# Fitting a nanobody to a halobacterial Lrp/AsnC regulator

The target is an Lrp/AsnC family transcriptional regulator from Halobacteria, possibly a single domain of it: MDMANIRLNDADEAILQHLRDGRVTAAFLAKRTDWEREYLTQRLIRLDEHDLVQNLEGVGLYELLDEPVQA

The binder starts as this nanobody: EVQLVESGGGVVQPGGSLRLSCAASGFTISKRTMYWYRQAAGIERELIAAITKTGNTEYVDSVKGRFTISRDNSENTMYLQMNSLRAEDTGLYYCARLGILFGPTPILVVIIWGQGTLVTVSS

Computed backbone of the complex, before any changes:
Amino acid sequence: MDMANIRLNDADEAILQHLRDGRVTAAFLAKRTDWEREYLTQRLIRLDEHDLVQNLEGVGLYELLDEPVQA
Amino acid sequence: EVQLVESGGGVVQPGGSLRLSCAASGFTISKRTMYWYRQAAGIERELIAAITKTGNTEYVDSVKGRFTISRDNSENTMYLQMNSLRAEDTGLYYCARLGILFGPTPILVVIIWGQGTLVTVSS
């Protein structure tokens, strides 16, 4: 049962840090980071599968699923 | 505020049944995967069951066929039906979800727990 175990890489951290400021797309993140849009899309899909982010209306606009636990 | 409150624990004989409840507040349980963990004395908490946002369930082998996880979205409550209980099932039972901890350290994925409810299967 591996659904509770996730390791974050550097791209995941960058994605999550940007999401603190608001919703993102992979295209937006590609402009703000050194990663390619296709790679960022793969990471966003995995973060969504682990309930850390959600894809709004299935259109590739992502936000944090819940507010972070630290204020 | 995110809060998880377990209830329904008690003392039962081997072969007996209990139904545990996990009442959630501050978030919607149907939008995420929810977990049940248990902890016997002297052992780390172990993951025993999960229910995904689409309603798919998974169980560890030691409880498969005996335990059933479910939820009532209108009550924002998750359940664990425990049948054919054994002495080895004795422990504290926790419901849980994942969370993200931001800070000056690297981002961490953490587990958010309830307080636990005690199940004692006495022979």
């Amino acid at each position: 049962m591996d659904m509770a175990n996730i390791r974050l890489n550097d791209a995941d951290e960058a994605i999550l840090q940007h999401l603190r400021d608001g919703r993102v797309t992979a295209a937006f993140l590609a402009k703000r980071t050194d990663w390619e849009r296709e790679y960022l899309t793969q990471r966003l899909i995995r973060l969504d599968e682990h309930d850390l982010v959600q894809n709004l209306e299935g259109v590739g606009l992502y936000e944090l699923l819940d507010e972070p636990v630290q204020a | 505020e995110v809060q998880l409150v377990e209830s329904g624990g008690g003392v039962v004989q081997p072969g007996g049944s209990l139904r545990l409840s996990c009442a959630a507040s501050g978030f919607t349980i149907s939008k995420r995967t929810m977990y049940w963990y248990r902890q016997a004395a002297g052992i780390e908490r172990e993951l025993i069951a999960a229910i995904t946002k689409t309603g798919n369930t998974e169980y560890v082998d030691s409880v498969k066929g005996r335990f059933t996880i479910s939820r009532d979205n209108s009550e924002n409550t998750m359940y664990l039906q425990m049948n054919s209980l054994r002495a080895e099932d004795t422990g504290l039972y926790y419901c849980a979800r994942l969370g993200i901890l931001f800070g000056p350290t690297p981002i961490l994925v953490v587990i958010i727990w309830g307080q636990g409810t005690l199940v004692t299967v006495s022979s």

The site includes the target's N-terminal loop around M1 and M3, a helix bearing E13, L16, Q17 and R20, and a C-terminal loop running to A71. Target L8, L52 and L64 offer hydrophobic surface, while D48, D51 and D66 supply negative charge. Numbering is sequential along each chain, with no antibody scheme applied.

The structures and outcomes here are computational predictions, and none has been measured by experiment. Each trial makes substitutions in the parent, the best binder so far.

## The acidic residues

Trial 1 is K53V/G99N. Binder K53, in CDR2, forms a salt bridge with target D48, while G99, in CDR3, just grazes target V69. What happens when a charge is removed and a glycine gains a side chain?

Result: The variant scores below the parent. It has no reliably modeled pose, so the lost charge is only a possible cause.

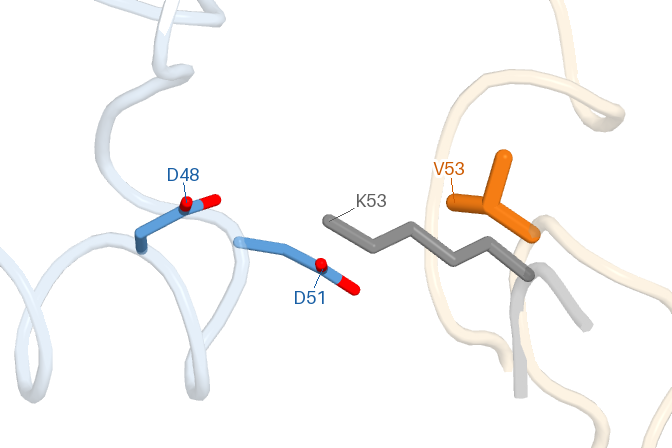
K53V near target D48 and D51, with the old side chain gray, the new one orange and target residues blue. Only one of the repeated predictions is pictured each time, with dashes for its possible hydrogen bonds; the text goes by what most predictions agree on, which may be fewer bonds.

Trial 2 is R97K, in CDR3. The arginine lies against target D66 and forms a salt bridge with it. Does it matter which positive side chain does this job?

Result: Predicted affinity rises, and R97K is carried forward. K97 keeps the salt bridge without the packing. The slimmer lysine may fit more easily, though the contacts alone do not explain the gain.

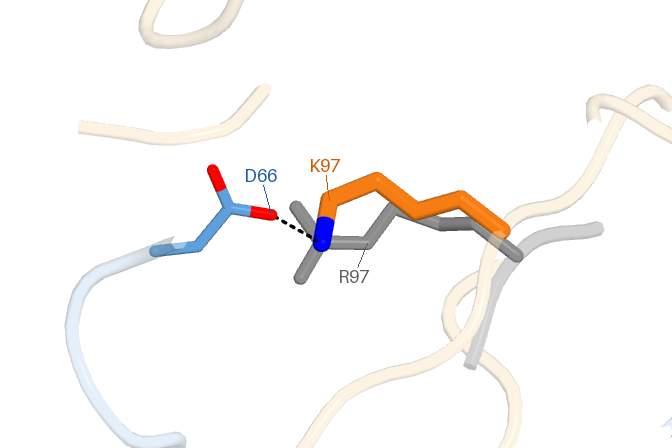
R97K beside target D66.

Trial 3 is R32I, in CDR1. Binder R32 rests against target D51 and L65 and makes a salt bridge to D66. Can a hydrophobic side chain stand in?

Result: Predicted affinity falls. I32 still meets target D51 and L65, and binder V2 and F27 now touch D66, but the salt bridge from position 32 is gone. Packing apparently cannot replace that charge pairing.

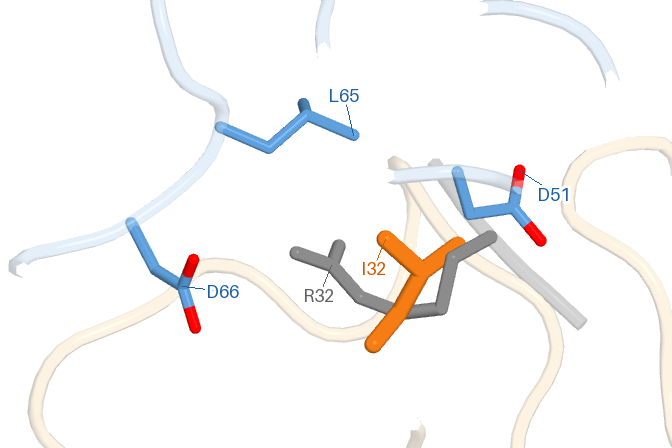
R32I among target D51, L65 and D66.

Trial 4 is F27M/K53G. Binder F27 only brushes target D66, whereas K53 in this parent forms salt bridges with target D48 and D51. How much do these side chains contribute?

Result: The variant is less likely to bind, by the model. Neither new residue holds a steady contact, the pose shifts, and binder T33 loses a hydrogen bond to target D51. Removing the lysine's charge may be responsible, but F27M could contribute.

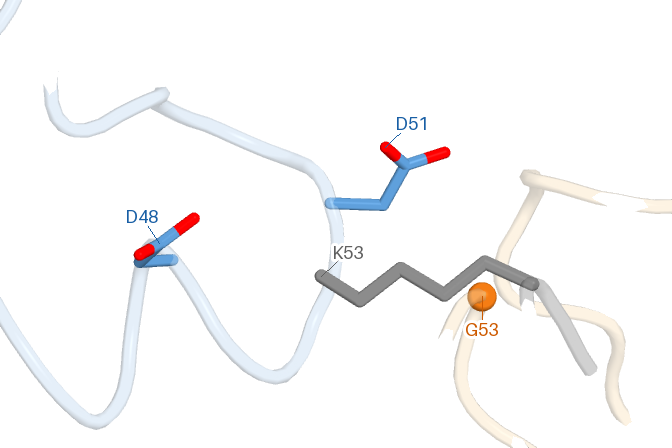
K53G near target D48 and D51.

Trial 5 is R32K/K97Y. Binder R32 and K97 each form a salt bridge with target D66, and R32 also touches target D51 and L65. Will lysine and tyrosine serve here?

Result: The pair scores below the parent. K32 contacts target L65 and D66 and hydrogen-bonds to the D51 backbone, while Y97 hydrogen-bonds to D66. Neither makes a salt bridge, which suggests that a positive charge needs the right placement to be useful.

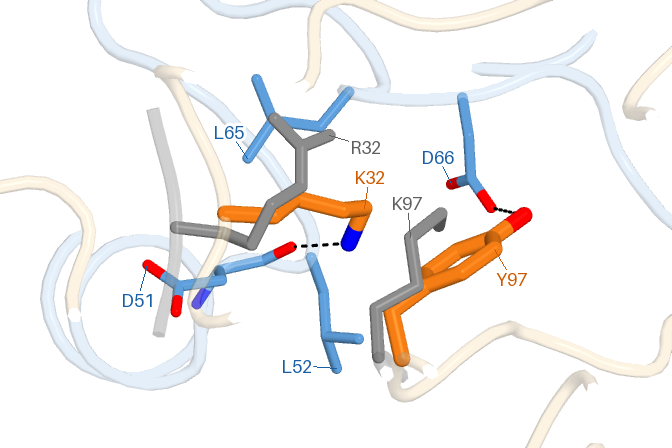
R32K/K97Y with target D51, L52, L65 and D66.

## The helix face and its neighbors

Trial 6 is R32E/F102P. Binder R32 pairs with target D66, and F102, in CDR3, nestles among target L16, Q17, R20, L64 and P68. What follows from reversing the charge and exchanging the aromatic ring for proline?

Result: Predicted affinity falls sharply, and no dependable pose emerges. Glutamate could be repelled by the target's acids, while proline offers less surface and constrains the backbone. Their effects cannot be separated.

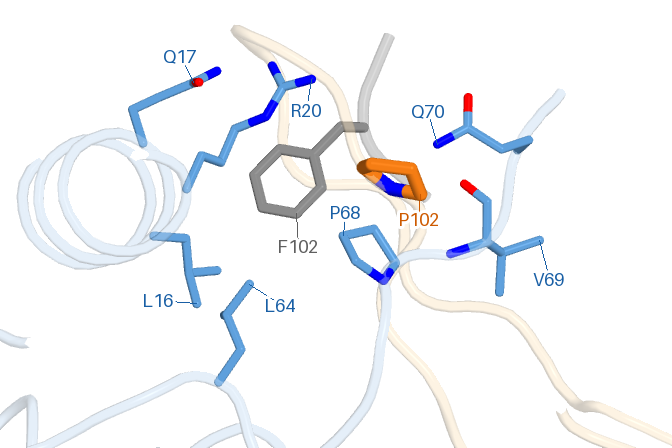
F102P, laid onto the parent's pose, with target L16, Q17, R20, L64 and P68 among the residues drawn.

Trial 7 is E58K/I107H. Binder E58, in CDR2, touches target M1. I107, in CDR3, lies across target L8, E13, L16 and Q17, with a backbone hydrogen bond to E13. Does this partly polar surface suit histidine?

Result: Predicted affinity is lower. H107 touches target E13 and hydrogen-bonds to Q17 but gives up L8 and L16, and K58 finds no lasting partner. Lost packing at either position may outweigh the new bond.

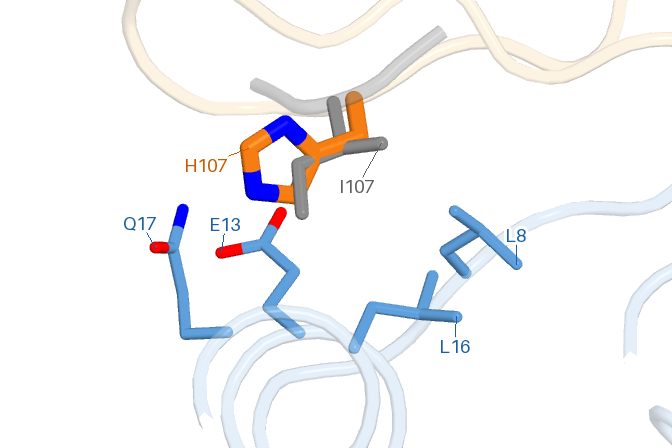
I107H against target L8, E13, L16 and Q17.

Trial 8 is I100L/P106G, both in CDR3. Binder I100 contacts target L52 and shares a backbone hydrogen bond with target V69, while P106 scarcely reaches target E13. What comes of moving a methyl branch and loosening the loop?

Result: The variant scores above the parent and replaces it. L100 keeps the old contacts and adds target L16, although binder F102 loses target L64. Leucine may fill the space better, or glycine may let the loop settle.

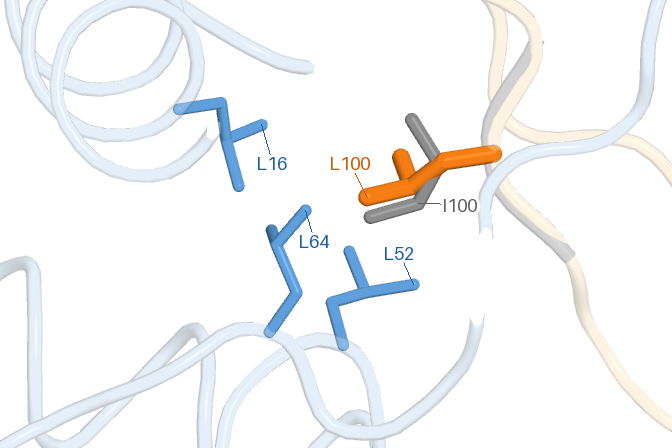
I100L among target L16, L52 and L64.

Trial 9 is T33R/F102Y. Binder T33, in CDR1, hydrogen-bonds to target D51 through side chain and backbone, and F102 sits against target L16, Q17, R20 and P68. Is there room for larger side chains?

Result: By the model, the variant is far less likely to bind. The pose shifts, with R33 forming a salt bridge to target D2 and Y102 trading the ring's former partners for target L64. Binder R32 and K97 lose their salt bridges to D66, a cost the new pairing probably cannot cover.

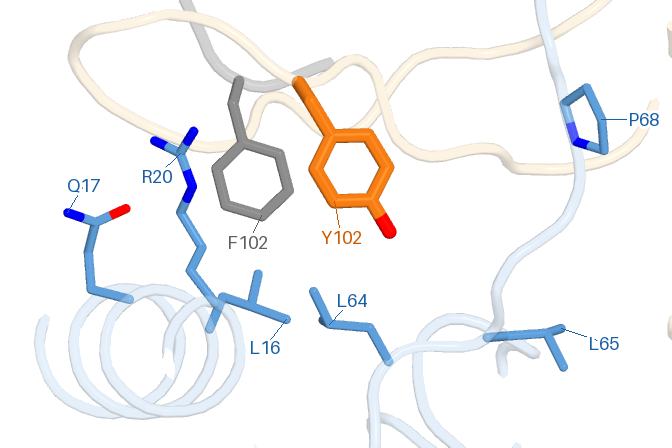
F102Y with target L16, Q17, R20, L64, L65 and P68.

Trial 10 is R32D/I107V. Binder R32 touches target D51 and L65 and pairs with D66, while I107 covers target L8, E13, L16 and Q17. How do shorter side chains, one of them acidic, fare?

Result: Predicted affinity falls. V107 retains the same partners, but D32 puts a negative charge close to target D66. Repulsion is the likelier explanation, although this trial does not isolate it.

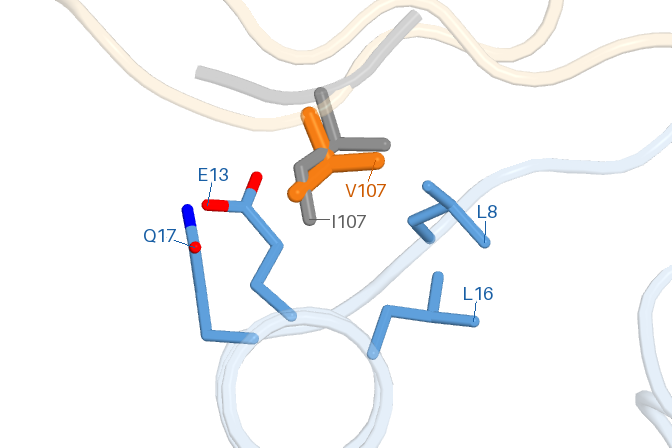
I107V beside target L8, E13, L16 and Q17.

Trial 11 is L98P/I107T. Binder L98, in CDR3, touches target A4, and I107 still spans target L8, E13, L16 and Q17. What do a proline and a small hydroxyl side chain do to this loop?

Result: Predicted affinity is higher, and both substitutions enter the parent. P98 meets target M3. T107 keeps target L8, hydrogen-bonds to E13 and Q17, and also bonds to E13 through its backbone. Threonine's methyl and hydroxyl plausibly match this mixed surface, though proline may share the credit. Elsewhere, binder K53 loses its salt bridge to target D51.

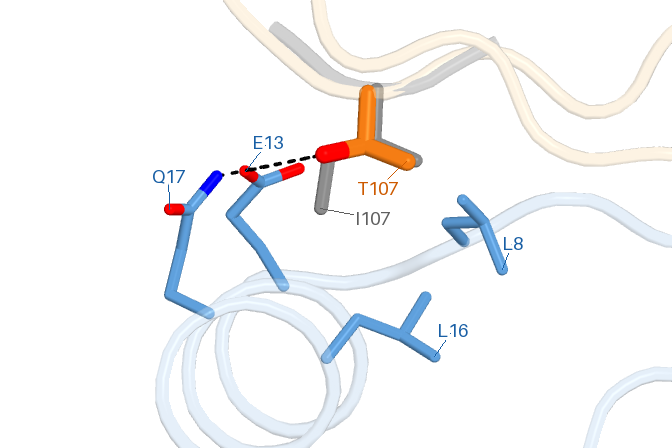
I107T facing target L8, E13, L16 and Q17.

## The terminal loops and the surface between them

Trial 12 is A96V/I112Y, at opposite ends of CDR3. Binder A96 skims target M3, and I112 leans on target V69. Does added bulk help here?

Result: This design scores below the parent. V96 gains firmer contact with target M3, but Y112 hardly meets V69. The backbone hydrogen bond with V69 passes from binder L100 to F102, suggesting that the bulk rearranges CDR3 unfavorably.

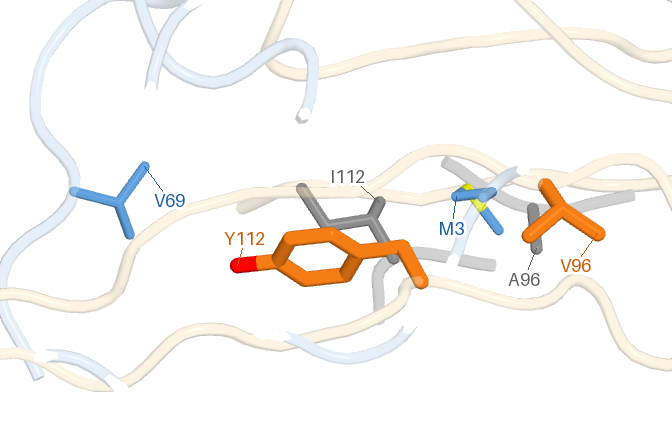
A96V/I112Y with target M3 and V69.

Trial 13 is A50V, in CDR2. The alanine sits against target M1. How much difference can a slightly larger hydrophobic residue make?

Result: Predicted affinity is far lower. V50 has no stable target contact, and binder I111 loses its contact with target M3. The branched side chain may leave too little room for the target's N-terminus to settle.

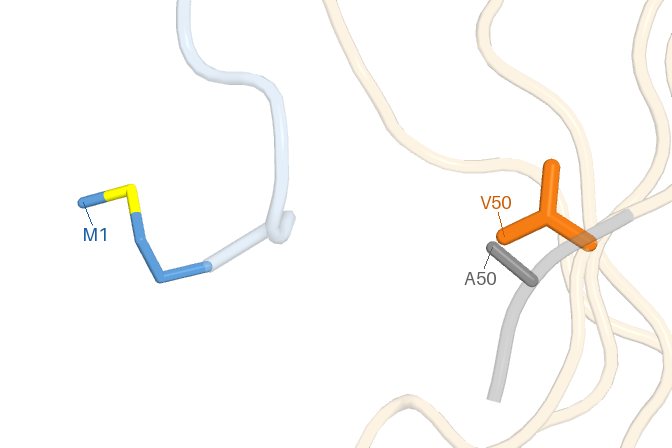
A50V beside target M1.

Trial 14 is R32Y/V110F. Binder R32 meets target D51 and L65 and pairs with D66, while V110, in CDR3, is at the fringe of target V69. What can aromatic rings offer?

Result: The variant scores far below the parent. Y32 contacts target L65 and D66, hydrogen-bonding to the L65 backbone and to D66. F110 remains peripheral, and binder I112 loses target V69. Neutral hydrogen bonds may be a poor exchange for the salt bridge, and the phenylalanine may disturb CDR3.

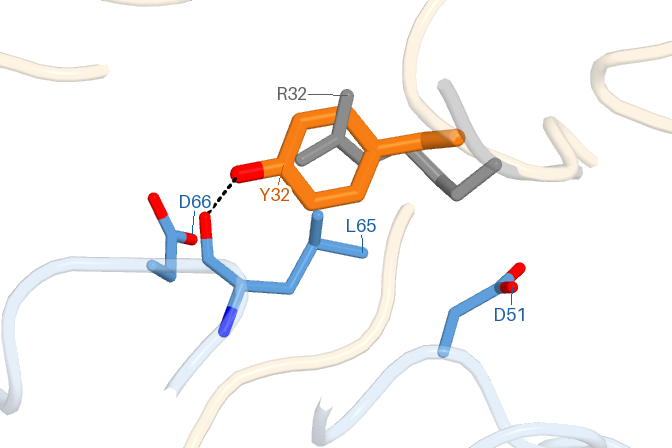
R32Y among target D51, L65 and D66.

Trial 15 is E58Y/T107R. Binder E58 contacts target M1, while T107 touches target L8 and hydrogen-bonds to E13 and Q17. Can arginine make use of the negative charge on E13?

Result: Predicted affinity falls steeply, and the model cannot place the binder with confidence. Arginine may be too long for a spot that accommodates threonine, but the effect of E58Y is unknown.

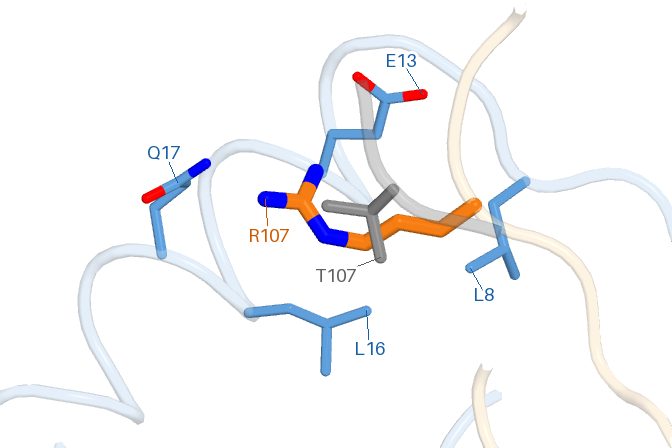
T107R with target L8, E13, L16 and Q17.

Trial 16 is R32M/K53G. Binder R32 retains its salt bridge to target D66 and its contacts with D51 and L65, but K53 now only grazes target D48 and D51. Does this parent need these charges?

Result: The design is much less likely to bind, by the model, and has no trustworthy pose. Removing positive charge opposite an acidic surface is a plausible cause, consistent with R32I alone.

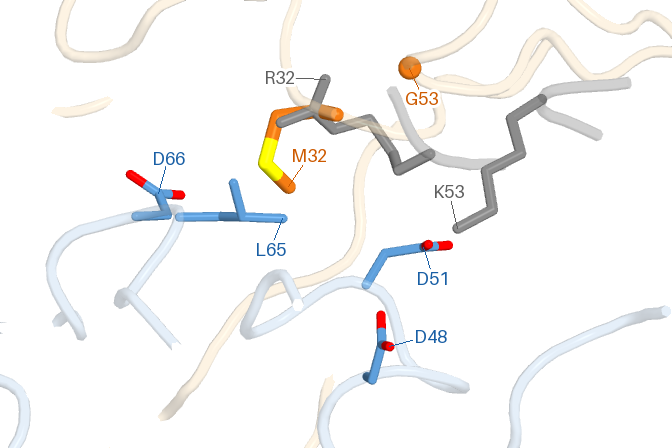
R32M/K53G near target D48, D51, L65 and D66.

Trial 17 is Y35N/G99N. Binder Y35, in CDR1, lies against target M3, and G99 lightly brushes target L52. How does asparagine fit at each position?

Result: Predicted affinity is lower. N35 still touches target M3 and N99 hydrogen-bonds to the target E67 backbone, but binder I112 loses target V69. A smaller surface against M3 or the loss of glycine's flexibility could explain the drop.

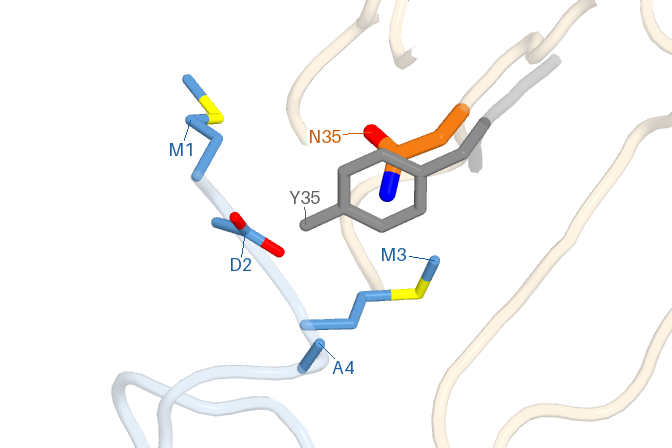
Y35N beside target M1, D2, M3 and A4.

Trial 18 is I112L. The isoleucine rests on target V69. Does the position of its branch matter?

Result: Predicted affinity is about the same, and the parent stays. L112 also contacts target V69, so this spot seems to accept either aliphatic shape.

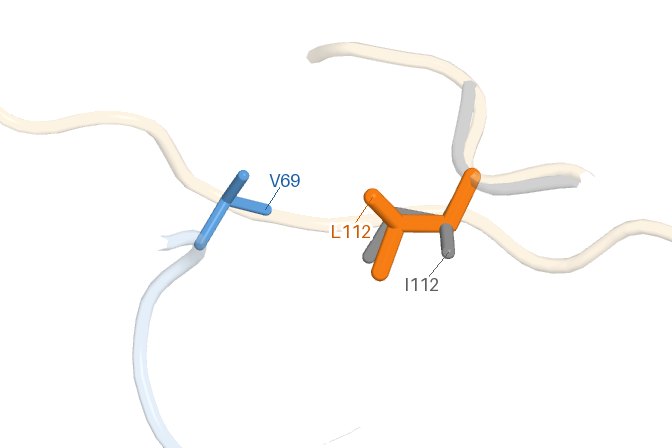
I112L against target V69.

## The whole interface

The best design comes from trial 11 and carries R97K/L98P/I100L/P106G/I107T. It scores far above the start, and its interface is modeled with confidence.

Its sequence is: EVQLVESGGGVVQPGGSLRLSCAASGFTISKRTMYWYRQAAGIERELIAAITKTGNTEYVDSVKGRFTISRDNSENTMYLQMNSLRAEDTGLYYCAKPGLLFGPTGTLVVIIWGQGTLVTVSS

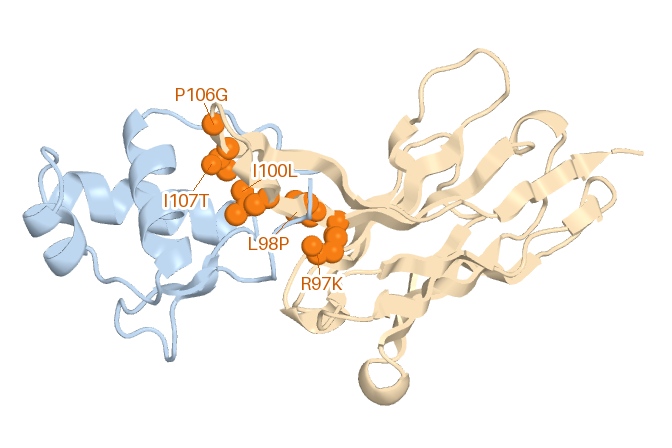
The final complex, with the target pale blue, the binder pale orange and side chains that differ from the start as orange spheres.

What, then, does this target want from a binder? At the acidic patch, the predictions favor binder R32 and K97, each forming a salt bridge to target D66, with T33 hydrogen-bonding to target D51.

Along CDR3, they favor hydrophobic side chains: L100 against target L16 and L52, F102 among target L16, R20, L64 and P68, and isoleucine or leucine at 112 against target V69. Binder V109 covers target I6, L8 and L52, though no trial varies it. Position 107 appears to suit a compact residue that can both touch target L8 and hydrogen-bond to E13 and Q17. Because L100 arrives with G106, and T107 with P98, those predicted gains belong to the pairs.

At the target's N-terminus, the predictions favor a small alanine at binder position 50 beside target M1, with binder Y35, P98 and I111 around target M3.

They argue against neutral or acidic replacements at 32 and extra bulk at 50. On the less certain evidence of paired substitutions, they also disfavor replacing F102 or K53, putting asparagine at 99, and placing large side chains at 107, 110 or 112.